# Editing a nanobody against muconolactone Delta-isomerase

Target, muconolactone Delta-isomerase: MALFHVRMDVAIPRDLDPKVRDETIAKEKAYSQELQRSGKWPEIWRIVGQYSNISIFDVESADELHEILWNLPLFPYMNIEIMPLTKHGSDVK

Starting nanobody, numbered sequentially along the chain: QVQLVESGGGLVQAGGSLRLSCAASGFTFSSYDMAWYRQAPGKEREWVAAISSSGRTAKYADSVKGRFTISRDNAKNTVYLQMNSLKPEDTAVYYCYVITPDGYWGQGTQVTVSA

Predicted starting complex, target first:
């Protein structure tokens, strides 16, 4: 398994059809919740005051992370920053 | 057209076992993680287990760990849920689910565990 820190900054165009916007947001929420429940997306945190998150992904590979992020319904409106992680020597677990 | 067809449900006494199957068609089965959910009467659908596309990694809800085993056969486009040591609180309709942005559900199969 491979761990990744991912920052997602979302900027949905103000002129996007409200129906399309609402449907896309609903799909995003449902997909992310399924991935969280299945253990692929163990952490998601609101960046205070921003339509942005810091997330931790626990996936089989960088290819799998890429496919997940690429298929996010809000992907066209995101800037995504990725930092690969590994276990720290000071971790007591 | 994506189709998920669950089978193997039924009535079983507490402590018994059932094996559920979900036959999948209409998509590249081996490319997607799969999950089982269940819904008891009057309750929200709850996640039970998930399995990676390769079948190498499985995750379980705390309520079923050690009793249920999810598996898949990519050659047969089928995902399984082996349910052992069944309890009355496991009574629910069990649903197969494809983990995608669009998400697809099966029709469900009833599992009833009598005391």

All structures and binding effects described here are predicted by computation, not measured at the bench.

## Mutant 1: P101W

P101W, in the binder's CDR3, is predicted to bind worse than the starting design. A compact proline that restrains the loop gives way to a large aromatic side chain. Neither version settles into a reliable position on the target, so there are no trustworthy contacts to explain the drop. The starting sequence remains the working design.

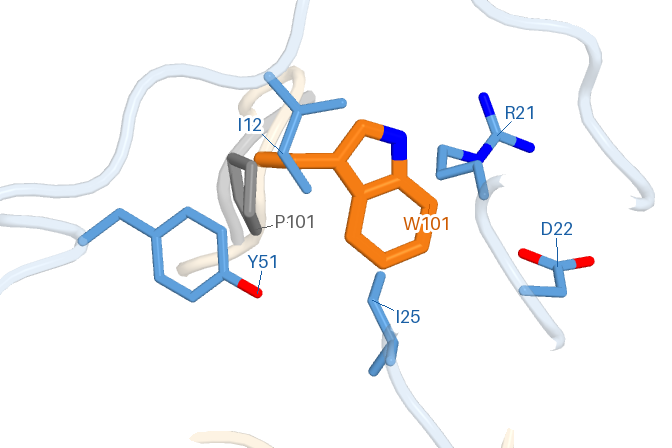
P101W, with the old binder laid onto the new pose, showing the old side chain in gray, the new one in orange, and target Ile12, Arg21, Asp22, Ile25 and Tyr51 in blue. Dashes in these pictures mark polar contacts in a single prediction; the text follows the consensus of the predictions, so the two can differ.

## Mutant 2: Y32K

With Y32K in CDR1, computed binding goes up, and this becomes the working design. The nanobody, previously hard to place, now takes a defined position on the target. Lys32 itself only grazes target Glu67. A positive charge may suit that acidic neighbor, or removing the tyrosine ring may make room for docking, but so faint a contact does not account for the gain.

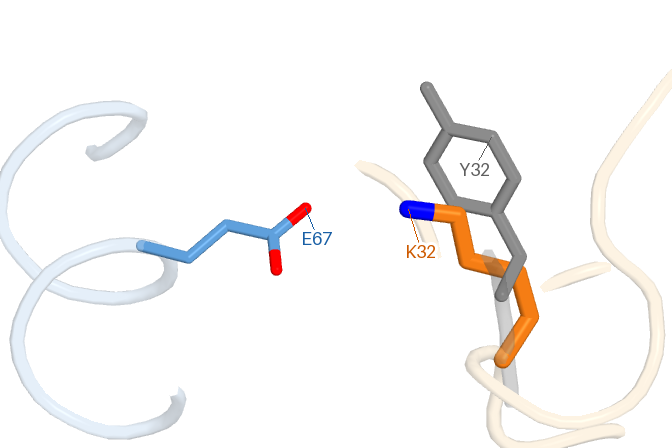
Y32K shown beside target Glu67.

## Mutant 3: D33N

D33N, the next position along CDR1, sends computed binding far down. In the working design, Asp33 hydrogen-bonds to target Ser38, forms a salt bridge with target Lys40 and rests against both. Asparagine keeps nearly the same shape without the charge, and the docking becomes uncertain. The salt bridge seems to be worth more than any repulsion Asp33 feels from nearby target Glu64.

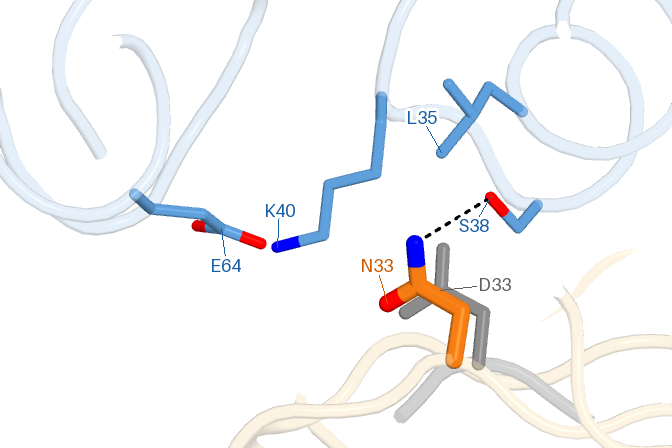
D33N among target Leu35, Ser38, Lys40 and Glu64.

## Mutant 4: P101W

P101W, now on the Lys32 background, is predicted to bind far worse. This time the proline's role is visible: it lies against target Tyr31, Asn71 and Pro73. With tryptophan there, no dependable binding mode remains. The small ring probably fits a surface that cannot take an indole, and it may also hold CDR3 in shape.

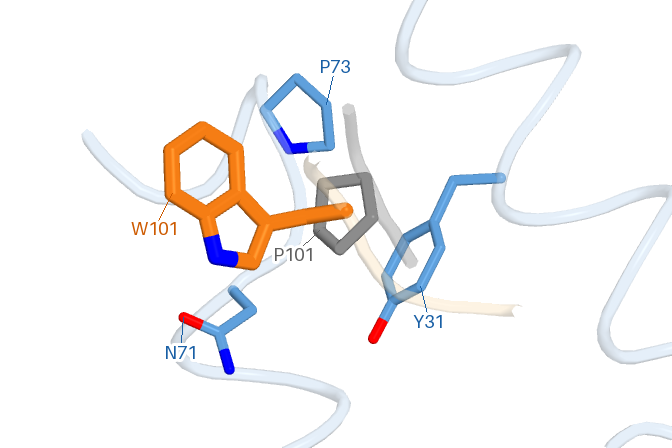
P101W with target Tyr31, Asn71 and Pro73.

## Mutant 5: I99Y

Computed binding falls steeply with I99Y in CDR3. Ile99 nestles against Tyr31, Glu34 and Leu35 on a target helix, whereas the tyrosine version cannot be placed with confidence. A branched aliphatic side chain appears to suit this helical face better than a long, rigid ring with a polar tip.

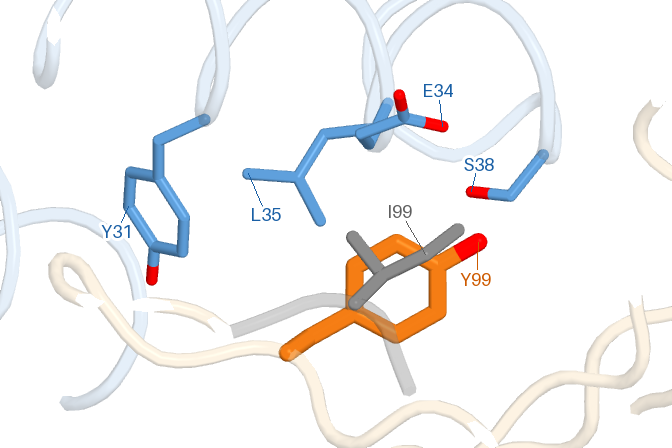
I99Y alongside target Tyr31, Glu34, Leu35 and Ser38.

## Mutant 6: D33E

D33E in CDR1 is predicted to bind much worse. Glutamate keeps the negative charge and adds just one methylene, yet the complex loses its defined arrangement. Charge alone is apparently insufficient. The shorter aspartate probably holds its carboxylate at the distance needed to reach both Ser38 and Lys40 of the target.

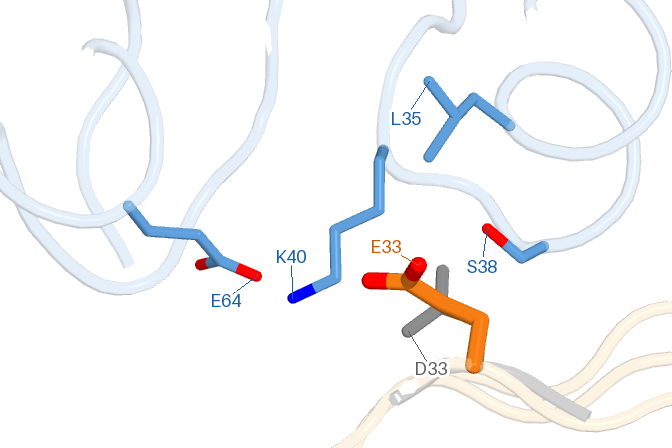
D33E with target Leu35, Ser38, Lys40 and Glu64 around it.

## Mutant 7: P101L

P101L in CDR3 brings a large drop in computed binding. Leucine is hydrophobic and smaller than tryptophan, but it too leaves the docking unresolved, with no reliable replacement for the proline's contacts with target Tyr31, Asn71 and Pro73. This suggests that the compact ring or its backbone restraint matters more than added nonpolar surface.

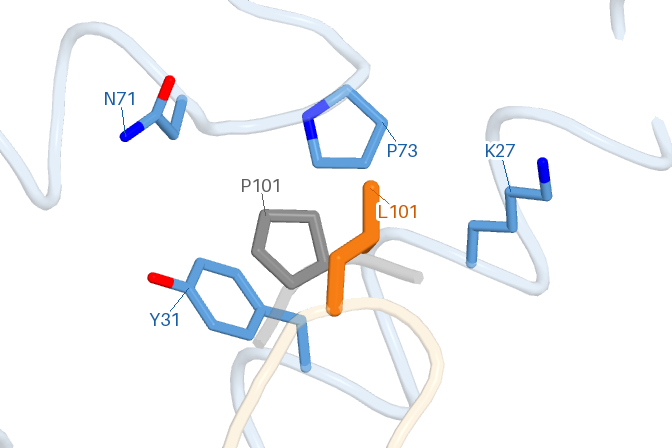
P101L near target Lys27, Tyr31, Asn71 and Pro73.

## Mutant 8: K59Y

The CDR2 edit K59Y is predicted to bind far worse. Lys59 lies along target Arg37, a contact that their long side chains can make despite sharing a charge. Tyrosine often stacks well on arginine, but here the nanobody no longer finds a convincing position. A broad, stiff ring may be hard to accommodate at this spot.

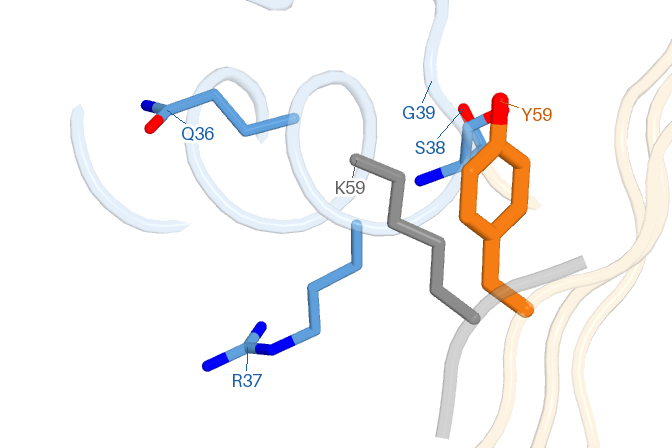
K59Y next to target Gln36, Arg37, Ser38 and Gly39.

## Mutant 9: S52Y

S52Y in CDR2 leaves computed binding about the same and is not kept. Ser52 only brushes target Ser38 and Lys40, while tyrosine presses against both and hydrogen-bonds to the Ser38 backbone. Binder Lys59 also gains contact with Ser38. However, binder Asp33 loses its hydrogen bond to Ser38 and its packing against Ser38 and Lys40, so the new contacts seem merely to replace existing ones.

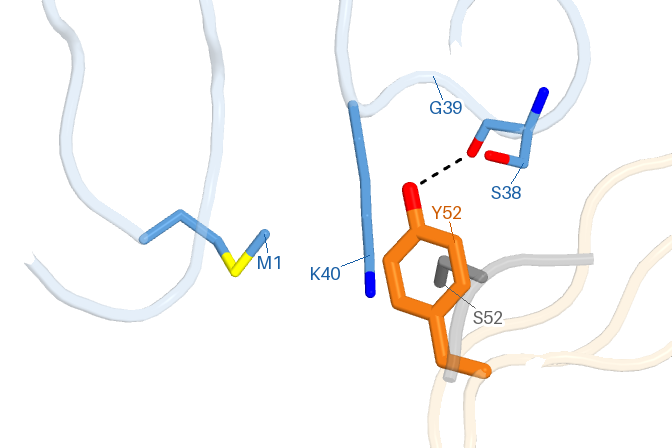
S52Y with target Met1, Ser38, Gly39 and Lys40.

## Mutant 10: D33Y

With D33Y in CDR1, computed binding goes down sharply. Tyrosine removes the carboxylate that engaged target Ser38 and Lys40, adds considerable bulk, and leaves the placement in doubt. Taken with the asparagine and glutamate results, this points to a site that needs both negative charge and a short side chain.

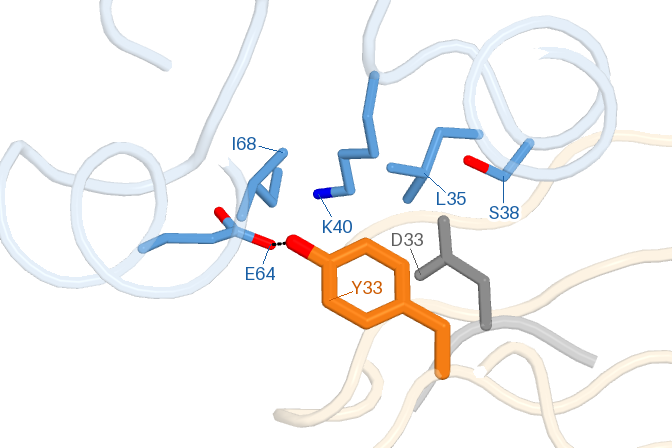
D33Y amid target Leu35, Ser38, Lys40, Glu64 and Ile68.

## Mutant 11: S53P

S53P in CDR2 is predicted to bind worse. Ser53 hydrogen-bonds to target Lys40, and the proline version has no well-defined binding mode. Proline lacks a polar side chain to offer the lysine and also restricts the loop's backbone, either of which could contribute.

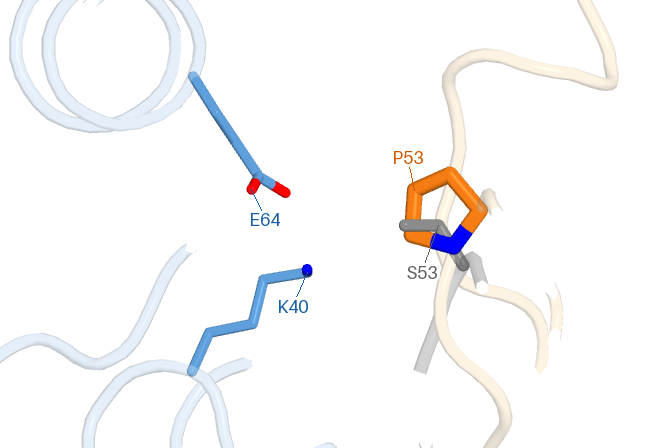
S53P beside target Lys40 and Glu64.

## Mutant 12: S53D

Computed binding rises with S53D, and the working design becomes Y32K+S53D. The serine's hydrogen bond to target Lys40 turns into a salt bridge, which plausibly outweighs the cost of sitting near target Glu64.

The surrounding interface shifts too. Binder Arg56 pairs with target Asp58, binder Thr57 meets target Gly39, and binder Lys59 hydrogen-bonds to the backbone of target Gln36. Binder Asp33 is no longer close to Glu64, while framework Tyr37 gives up its hydrogen bond and packing with target Glu34. The gain may reflect this whole adjustment.

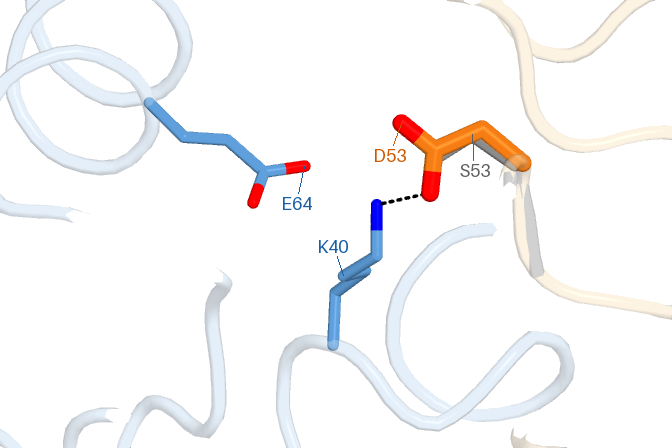
S53D with target Lys40 and Glu64.

## Mutant 13: K59S

K59S in CDR2 is predicted to bind far worse than the working design. Lys59 was resting on target Arg37 and hydrogen-bonding to the backbone of target Gln36, and with serine the complex is no longer reliably placed. Losing those contacts may matter in this particular background, although an uncertain structure cannot show what the serine does instead.

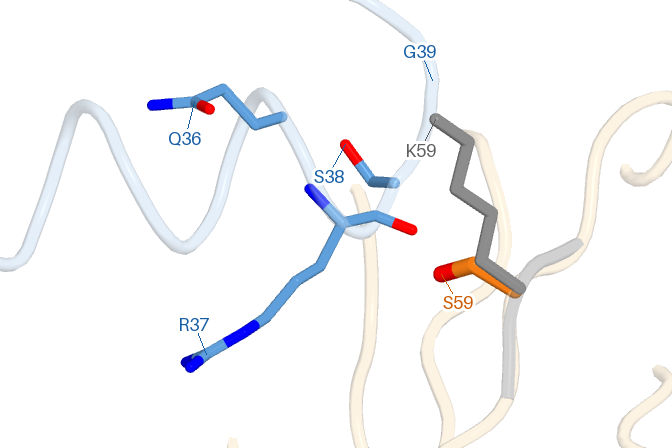
K59S laid onto the earlier design's pose, with target Gln36, Arg37, Ser38 and Gly39.

## Mutant 14: D53Q

D53Q in CDR2 lowers computed binding. The salt bridge to target Lys40 disappears, and glutamine only skims target Glu60 and Glu64. Binder Ala50, Thr57 and Lys59 lose contacts with target Arg37, Gly39 and Gln36, respectively. Binder Tyr37 regains target Glu34, but binder Asp33 is again near the like charge of Glu64. This partial reversal of the earlier shift suggests that Asp53 helps seat CDR2.

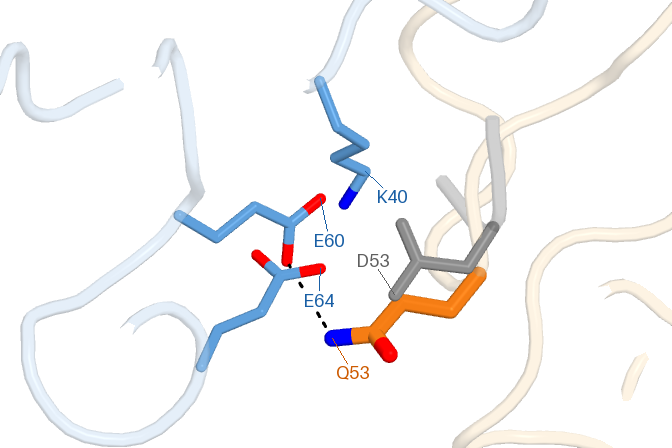
D53Q near target Lys40, Glu60 and Glu64.

## Mutant 15: S54R

Computed binding is essentially unchanged by S54R in CDR2, so Ser54 stays. The serine hardly reaches Glu60 in a target loop, whereas arginine lies against it and forms a salt bridge. Meanwhile, binder Arg56 loses its salt bridge with target Asp58. Trading one ion pair for another probably explains the lack of benefit.

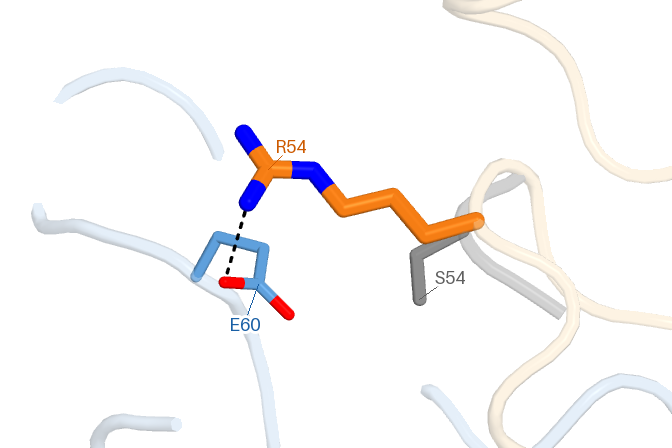
S54R shown with target Glu60.

## Mutant 16: S31K

S31K in CDR1 is predicted to bind better, making S31K+Y32K+S53D the working design. Neither serine nor lysine keeps a consistent contact with the target, so the contacts do not explain the improvement. Longer-range attraction to the target's acidic residues, or an effect on the shape of CDR1, is possible but unproven.

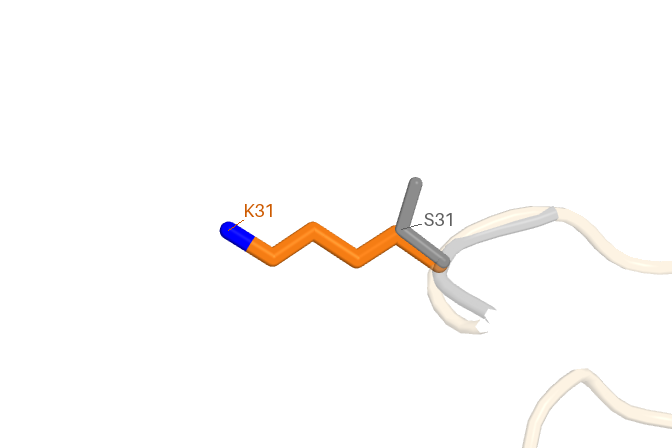
S31K, with no target residue close enough to be drawn.

## Mutant 17: K59S

When K59S is repeated with Lys31 in place, computed binding goes up, and the edit is kept. The lysine's packing against target Arg37 and its hydrogen bond to the target Gln36 backbone give way to a serine hydrogen bond with the Arg37 backbone. Binder Thr57 also gains one with the backbone of target Ser38.

The smaller residue may let CDR2 fit the target's main chain more neatly. Only S31K separates this sequence from mutant 13, so the predicted effect at position 59 depends on that background, for reasons the contacts do not reveal.

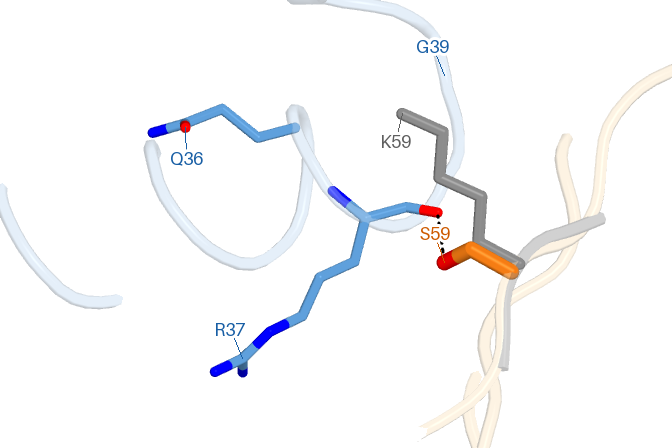
K59S alongside target Gln36, Arg37 and Gly39.

## Mutant 18: I99F

I99F in CDR3 is predicted to bind much worse and is dropped. Ile99 still sits against target Tyr31, Glu34 and Leu35, and phenylalanine leaves the nanobody without a clear docking position. Since tyrosine behaved similarly, the likely problem is the size and shape of the aromatic ring, with or without a hydroxyl.

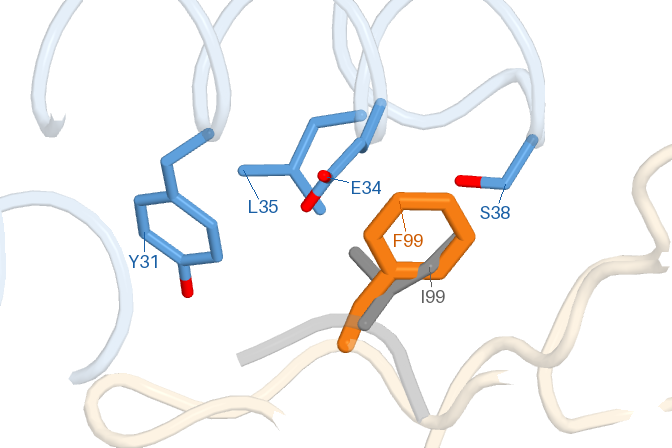
I99F laid onto the earlier design's pose, with target Tyr31, Glu34, Leu35 and Ser38.

## The final design

The best design is mutant 17, S31K+Y32K+S53D+K59S. It is predicted to bind far better than the starting nanobody, and its interface is modelled with confidence.

Final sequence: QVQLVESGGGLVQAGGSLRLSCAASGFTFSKKDMAWYRQAPGKEREWVAAISDSGRTASYADSVKGRFTISRDNAKNTVYLQMNSLKPEDTAVYYCYVITPDGYWGQGTQVTVSA

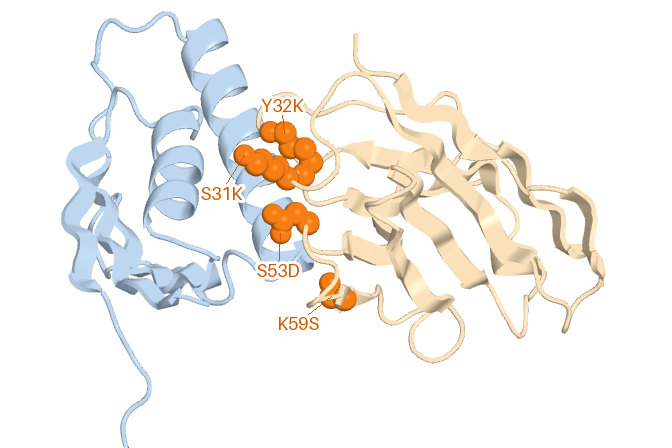
The whole final complex, with the target in pale blue, the binder in pale orange and the side chains that differ from the start as orange spheres.

## What this target wants from a binder

The predictions favor short acidic side chains around target Lys40. Binder Asp33 and Asp53 both form salt bridges with it, and Asp33 also hydrogen-bonds to target Ser38. Even asparagine or glutamate is costly at position 33, while position 53 prefers aspartate to serine, glutamine or proline.

Against target Tyr31, they favor compact nonpolar residues in CDR3: Ile99, which also covers target Glu34 and Leu35, and Pro101, which also meets target Asn71. Aromatics at 99 and tryptophan or leucine at 101 are best avoided.

Along the backbone of target Arg37 and Ser38, small hydrogen-bonding residues, binder Ser59 and Thr57, fit well. Serine at 59 helps only once binder Lys31 is present, and tyrosine there does poorly in its one test. Lysines at binder positions 31 and 32 improve computed binding despite little direct contact.

Several unedited binder residues complete the modelled interface, though their importance is untested. Trp47 and Ala50 rest on target Arg37, Tyr97 hydrogen-bonds to target Glu34, and Arg56 and Asp102 pair with target Glu60 and Lys27, respectively. Larger side chains at binder positions 52 and 54 only trade new contacts for old, so the predictions favor a close fit of compact residues over added bulk.